# Substitutions in a minibinder against a Streptomyces GmrSD domain protein

The target is a GmrSD restriction endonucleases C-terminal domain-containing protein from Streptomyces.

Target sequence: MRRGIVALPIADEDRTGYTRDKFRLWLDEDHDGCNTRHEVLIAEAVIAPQIGPRCKLTGGSWYSWYDGETWTDPNDLDIDHVVPLAEAWDSGASAWTSAERNAYANDLGDERSLTAVTDNVNQAKGDKDPAEWVPALNRCDYLVDWVVVKSRWREKADAAEVAALNRIADGCPDTEITFVLAR

Starting binder sequence: QIDFTAEILRIGDGRLQARARLERNGQIDAYYDVQMRADKNSDSDDEQIDDFTARLARLMRRIAAAQ

Computed backbone of the complex, before any changes:
Amino acid sequence: MRRGIVALPIADEDRTGYTRDKFRLWLDEDHDGCNTRHEVLIAEAVIAPQIGPRCKLTGGSWYSWYDGETWTDPNDLDIDHVVPLAEAWDSGASAWTSAERNAYANDLGDERSLTAVTDNVNQAKGDKDPAEWVPALNRCDYLVDWVVVKSRWREKADAAEVAALNRIADGCPDTEITFVLAR
Amino acid sequence: QIDFTAEILRIGDGRLQARARLERNGQIDAYYDVQMRADKNSDSDDEQIDDFTARLARLMRRIAAAQ
Repeated sequence: MRRGIVALPIADEDRTGYTRDKFRLWLDEDHDGCNTRHEVLIAEAVIAPQIGPRCKLTGGSWYSWYDGETWTDPNDLDIDHVVPLAEAWDSGASAWTSAERNAYANDLGDERSLTAVTDNVNQAKGDKDPAEWVPALNRCDYLVDWVVVKSRWREKADAAEVAALNRIADGCPDTEITFVLAR
Repeated sequence: QIDFTAEILRIGDGRLQARARLERNGQIDAYYDVQMRADKNSDSDDEQIDDFTARLARLMRRIAAAQ
């Protein structure tokens, strides 16, 4: 993990030109009626929901690892981009193709990219980086996921972000991280 | 002293059923029922079993960390 933080390219952030429509959500890439949000909910359910026509989910239960809450209504969960879309834009995604940005927004290729968590906790996170916000629980897992996503997509980090990542890491095991590059 | 263990009741055919038991100082504190389905239409039973095992271990680690 420490080596993953050191390997992150350092650059200043630039929000110029960002709008949410630069990243298209939620795609149904395998055309099975279940979009990315459905897929994350199905994959992360503690009790699997039933899947009806057009991927209507009934039943199920979800554990939000950000705050420790359990929910039985998927409307109480947001699908969080662990590294927010706006952060990705600031960190190099402004120069990507639209197809690459859409692939980022819908990344099911690594389970650390997207997670179903309590909606108001996700709203409080917003587009903040770890210098500004970390979850109440599981900070070490959050650190790993952040570093993995940034590394896997070859995104940049600013100096305050790197300093925050290192401070969090001081209280965490030095876990070896592995991932497959997305770009 | 926290002891958090899972019993796998069923694994295979695209499903995992387990019960995790949280004990605190030798007393049962909580049960967590788990019923997962395969999130990909995999052709390999071994790949599904490995995925379920990883998902269950991650869930349990995250619950334990909140204790």

All complexes described here are computed models, and the binding outcomes drawn from them are predictions rather than measurements.

## Mutant 1: D33L and R55E

In the starting binder, the first parent, Asp33 on strand 3 grazes target Val46 and Ile47, while Arg55 on the helix hydrogen-bonds to the backbone of target Ala43. The pair of changes is predicted to be strongly deleterious. No reliable complex emerges. Glutamate cannot donate that hydrogen bond, a plausible cause, although Leu33 may contribute.

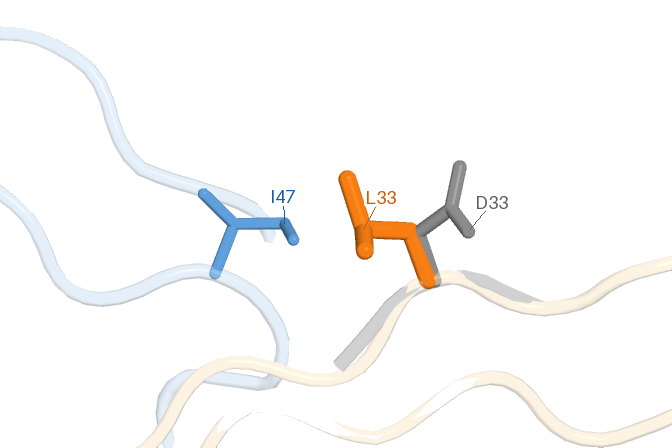
D33L overlaid on the parent's pose near target Ile47, with the old side chain gray, the new one orange and target residues blue. These views use one predicted model apiece and draw its polar contacts as dashes; some don't hold up in repeat predictions, and the text doesn't count them.

## Mutant 2: L59S and R62Q

Binder Leu59 rests against target Val46 and Tyr63; its helical neighbor Arg62 lies against target Trp65 and Asn138 and forms salt bridges with Asp141 and Asp145. A much weaker binder is expected. Its placement is uncertain, probably because hydrophobic contact and charge pairing are removed together.

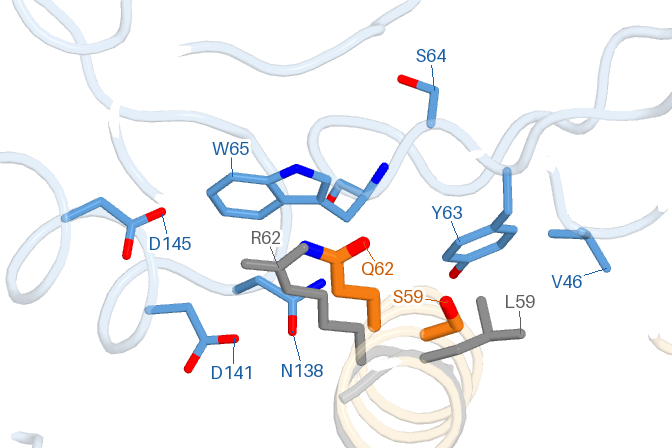
L59S and R62Q overlaid on the parent's pose near target Val46, Tyr63, Trp65, Asp141 and Asp145.

## Mutant 3: Q35E and A54R

Gln35, on binder strand 3, makes backbone hydrogen bonds with target Val46 and Ala48 and leans on Ile47. Helical Ala54 has no consistent partner. The changes are predicted to be beneficial, and this mutant becomes the parent. Glu35 preserves the glutamine's contacts, Arg54 pairs with target Glu111, and binder Arg58 reaches target Glu44. Added charge complementarity may explain the gain.

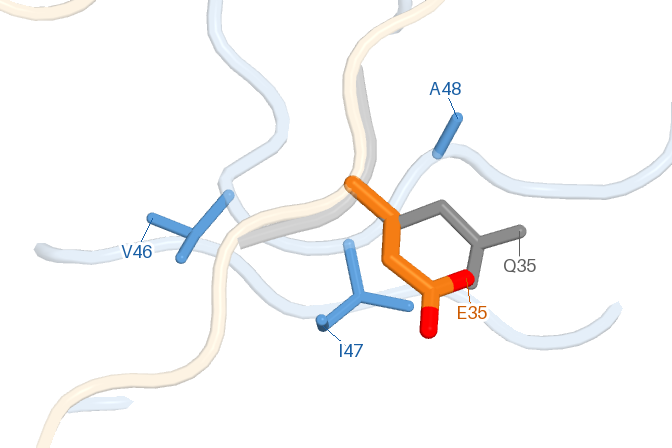
Q35E beside target Val46, Ile47 and Ala48.

## Mutant 4: R37T and R62V

The parent's Arg37, on strand 3, touches target Ile51, while Arg62 engages target Trp65, Asn138, Asp141 and Asp145. Replacing both is predicted to be highly deleterious. No dependable pose is found. The short, uncharged replacements presumably lack the reach of arginine, and valine cannot pair with the aspartates.

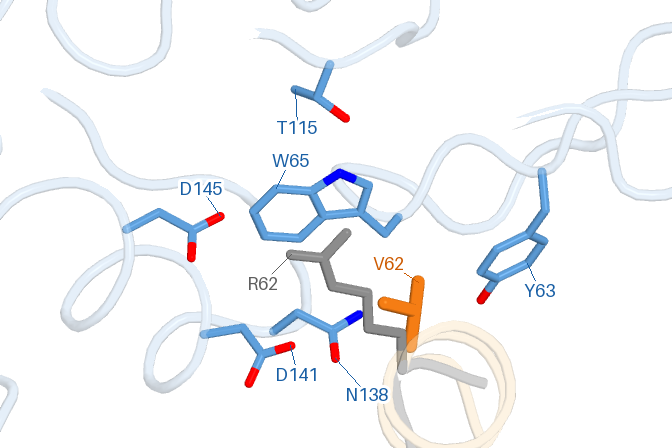
R62V overlaid on the parent's pose near target Trp65, Asn138, Asp141 and Asp145.

## Mutant 5: R37K and R54E

Binder Arg37 contacts target Ile51, and Arg54 forms a salt bridge with target Glu111. This mutant is expected to be a far weaker binder. Lys37 settles against target Ala48, binder Glu54 and Asp51 both lie near Glu111, and the bridge from binder Arg58 to target Glu44 disappears. Repulsion among the acids is the likeliest explanation.

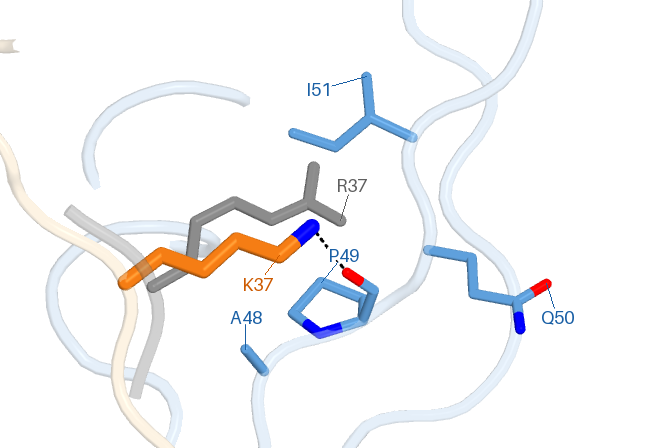
R37K beside target Ala48, Pro49, Gln50 and Ile51.

## Mutant 6: D39R and D46E

Asp39, in a binder loop, touches target Ala43; binder Asp46, on the helix, has no regular target contact. The prediction is that the changes are beneficial, and both are carried forward. Arg39 pairs with target Glu111, and binder Lys40 gains salt bridges to target Asp32 and Glu39, although binder Arg58 and Arg62 lose some contacts. A more positive loop probably suits this acidic surface, but Glu46, still without a partner, is not tested separately.

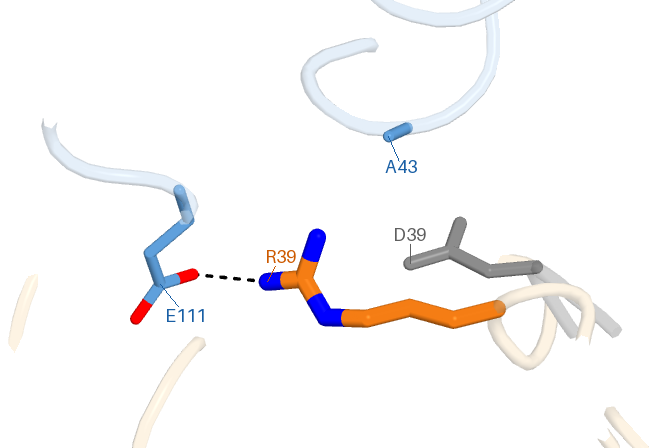
D39R with target Ala43 and Glu111.

## Mutant 7: D33I and E35W

On binder strand 3, Asp33 brushes target Val46 and Ile47, while Glu35 pairs with the target backbone and contacts Ile47. A much weaker binder is predicted. Ile33 remains peripheral, and Trp35 keeps the backbone bonds but loses the Ile47 contact. The bulky indole may fit poorly here, and a new bridge from binder Arg62 to target Asp145 apparently cannot compensate.

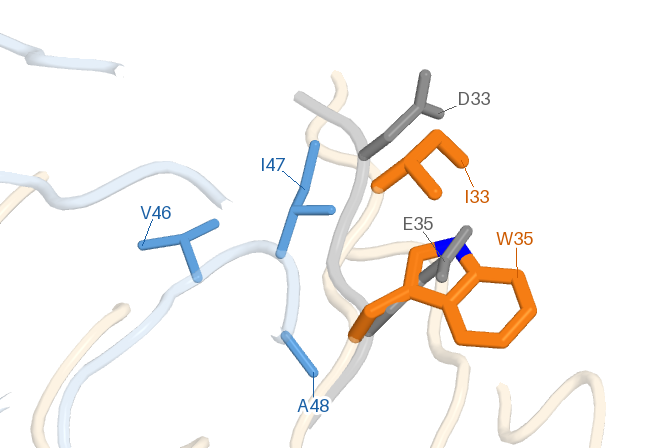
D33I and E35W beside target Val46, Ile47 and Ala48.

## Mutant 8: E23Y and I63R

Binder Glu23, on strand 2, makes no lasting target contact, whereas helical Ile63 sits against target Tyr63. Together the changes are predicted to be strongly deleterious. Tyr23 finds no partner and Arg63 still touches the tyrosine; binder Lys40 loses its salt bridges, while Arg62 gains one. A charged group may be poorly accommodated at this hydrophobic contact.

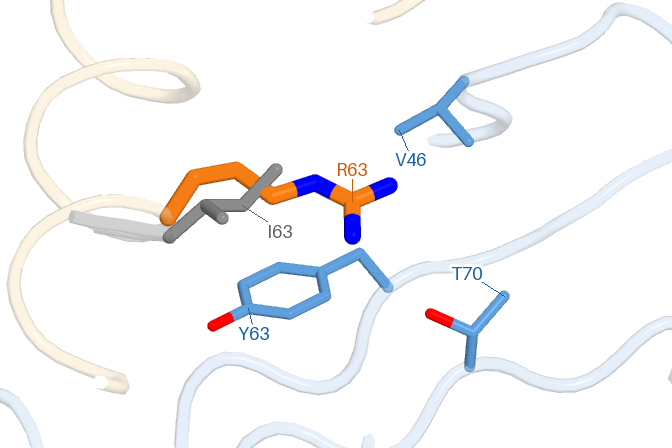
I63R near target Val46, Tyr63 and Thr70.

## Mutant 9: R61K and I63L

On the binder helix, Arg61 pairs with target Asp141 and Ile63 meets target Tyr63. This mutant is expected to be a weaker binder. Lys61 and Leu63 retain both interactions, so the contacts do not explain the decline; side-chain shape may matter.

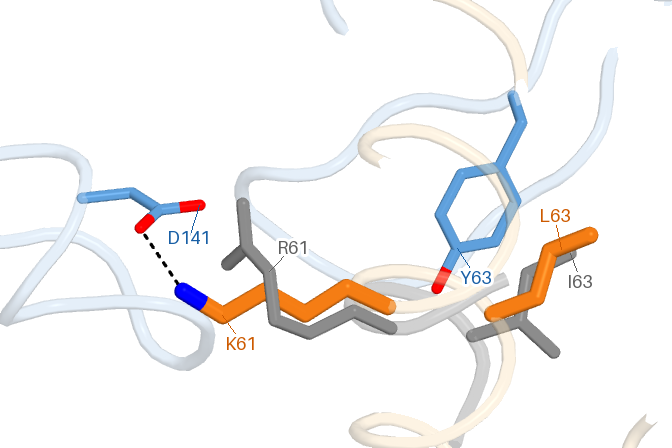
R61K and I63L with target Asp141 and Tyr63.

## Mutant 10: E35Q and R54A

These changes restore two starting residues, replacing binder Glu35, which lies along target Val46 to Ala48, and Arg54, which pairs with target Glu111. The reversion is predicted to be roughly neutral, and the parent is retained. Gln35 keeps the strand contacts, while Ala54 loses the salt bridge. That bridge may be dispensable now that binder Arg39 also reaches Glu111.

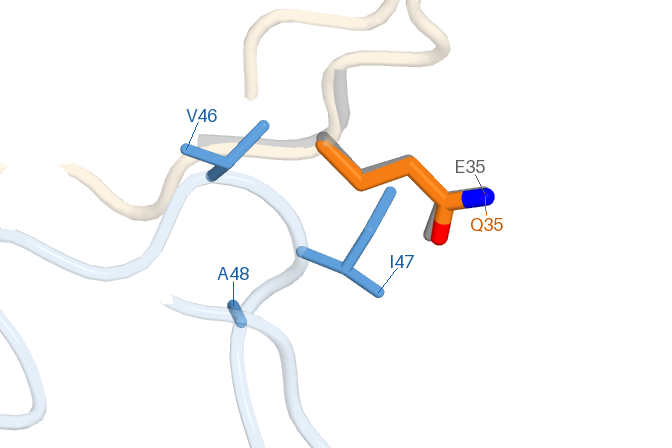
E35Q beside target Val46, Ile47 and Ala48.

## Mutant 11: E35Y and R61H

Binder Glu35 pairs with the backbone of target Val46 and Ala48, and Arg61 forms a salt bridge with target Asp141. The predicted effect is deleterious. Tyr35 keeps the strand contacts and also rests on Ala48, but His61 offers Asp141 only a hydrogen bond. Binder Arg39 and Lys40 each lose a salt bridge. Diminished charge pairing may outweigh the added packing.

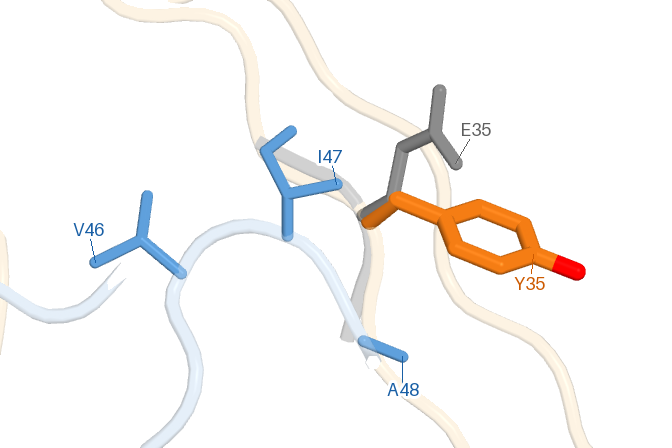
E35Y beside target Val46, Ile47 and Ala48.

## Mutant 12: R55K and R58M

On the binder helix, Arg55 hydrogen-bonds to the backbone of target Ala43, and Arg58 pairs with target Glu111. A stronger binder is expected, and it becomes the parent. Lys55 preserves the hydrogen bond, while Met58 has no stable partner. Binder Arg39 moves from Glu111 to target Asp32, Glu39 and Ile42, and binder Lys40 releases target Glu39. This rearrangement may underlie the gain, which cannot be assigned to either change alone.

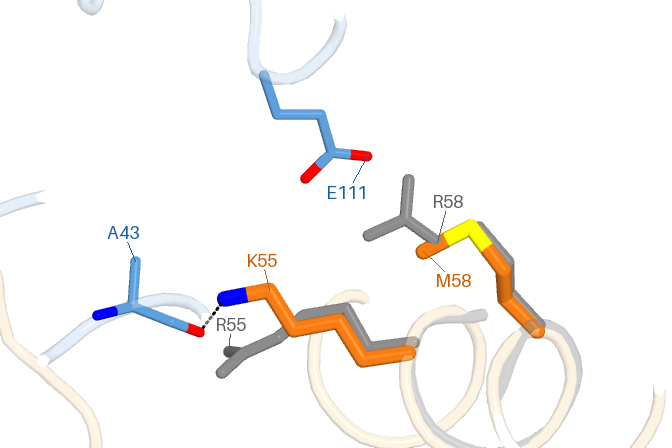
R55K and R58M with target Ala43 and Glu111.

## Mutant 13: V34L and E35V

Binder Val34 only skims target Val46 and Ile47, next to the backbone pairing made by Glu35. The double change is predicted to be severely deleterious. The binder cannot be placed reliably. Both replacements are compatible with strands in general, so the cause is unclear, though altered packing could disturb the pairing.

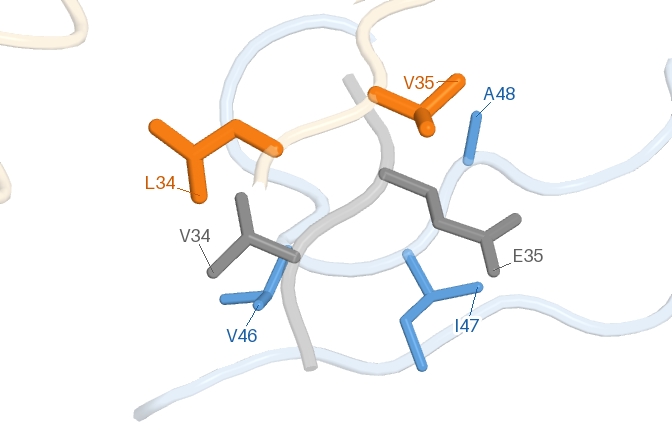
V34L and E35V overlaid on the parent's pose near target Val46, Ile47 and Ala48.

## Mutant 14: M36L and M58R

Met36, on binder strand 3, lightly touches target Ala45, Val46 and Ala48; helical Met58 lacks a partner. The result is expected to be a much weaker binder. Leu36 no longer reaches Ala48, while binder Arg58 bridges to target Glu111 and Asp145, and Arg62 also gains Asp145. Earlier parents carry Arg58, so branched Leu36 is suspect, but the contacts do not account for so large a loss.

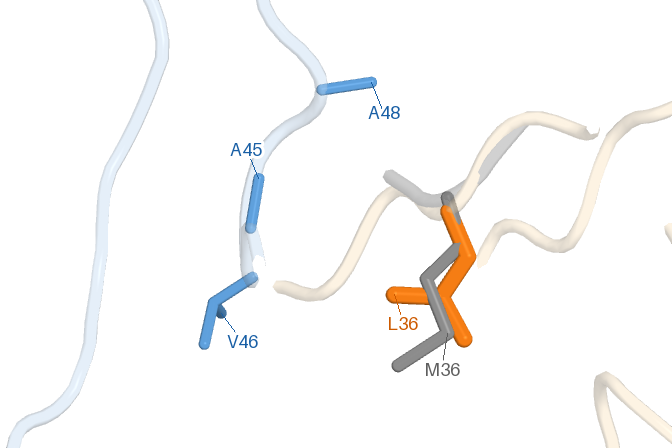
M36L beside target Ala45, Val46 and Ala48.

## Mutant 15: M58R and I63R

Binder Met58 makes no persistent target contact, and Ile63 lies against target Tyr63. Introducing both arginines is predicted to be strongly deleterious. Arg58 pairs with target Glu111 and Asp145 and Arg63 still meets Tyr63, but binder Arg39 gives up target Asp32, Glu39 and Ile42 for Ala43. The new bridges seem unable to offset the loop's losses and the charge beside the tyrosine.

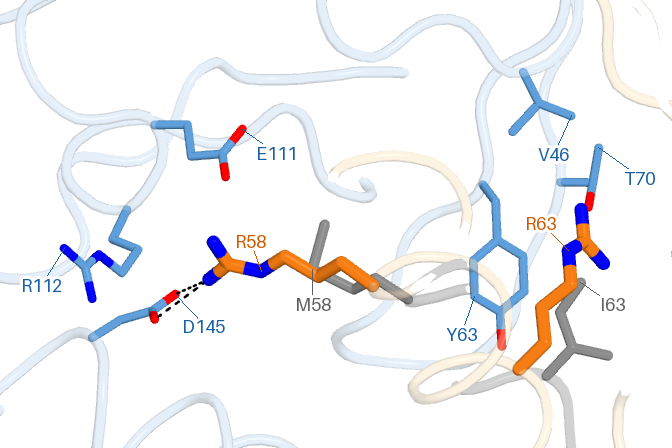
M58R and I63R near target Val46, Tyr63, Glu111 and Asp145.

## Mutant 16: R61L and I63T

Binder Arg61 supplies a salt bridge to target Asp141, and Ile63 covers target Tyr63. A far weaker binder is predicted. No trustworthy pose results, plausibly because leucine removes the charge while threonine offers less hydrophobic surface.

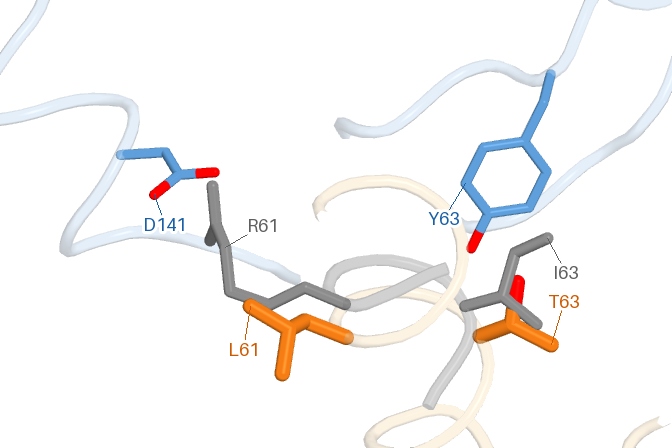
R61L and I63T overlaid on the parent's pose near target Asp141 and Tyr63.

## Mutant 17: G12R and I63R

Gly12, in a binder loop, has no regular target contact, while Ile63 abuts target Tyr63. The changes are predicted to be highly deleterious. Arg12 gains no partner, Arg63 stays against Tyr63, and binder Arg39 swings back to target Glu111 as Lys40 regains target Glu39. I63R recurs in large losses with different companions, which implicates it, although losing the glycine could also strain the loop.

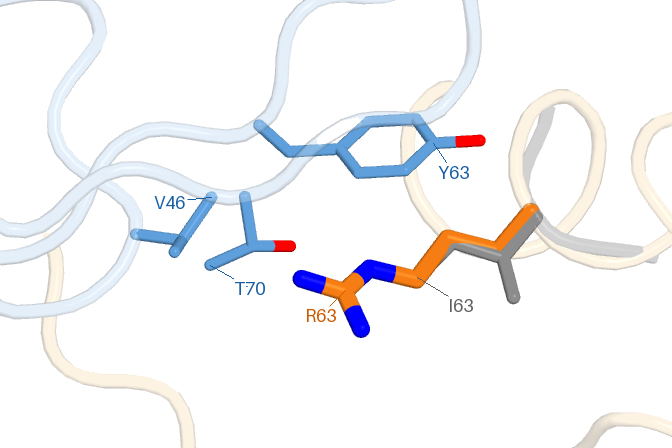
I63R near target Val46, Tyr63 and Thr70.

## Final design and interface preferences

The best design is mutant 12, which carries Q35E, D39R, D46E, A54R, R55K and R58M. Its interface is modeled with confidence, and it is expected to be a much stronger binder than the starting design.

Final binder sequence: QIDFTAEILRIGDGRLQARARLERNGQIDAYYDVEMRARKNSDSDEEQIDDFTRKLAMLMRRIAAAQ

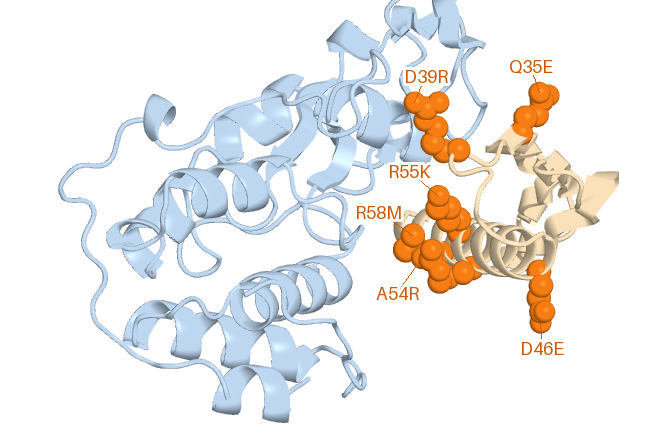
The final complex, with the target pale blue, the binder pale orange and side chains that differ from the start as orange spheres.

The predictions favor backbone pairing between binder strand 3 and target Val46 and Ala48, with glutamate or glutamine at position 35 against target Ile47. On the binder helix, they favor hydrophobic Leu59 and Ile63 against target Tyr63, Arg61 and Arg62 at target Asp141, and lysine or arginine at 55 to donate a hydrogen bond to target Ala43. Arginine at binder position 39 suits the acidic patch of target Asp32 and Glu39, whereas Arg54 appears optional once Arg39 is present.

The predictions disfavor acids at binder positions 54 and 55, aromatics or valine at 35, replacement of Arg61 or Arg62, and polar or charged residues at 59 and 63. Extra salt bridges from position 58 do not ensure an improvement. Because every mutant combines two changes, each single-position preference remains an inference.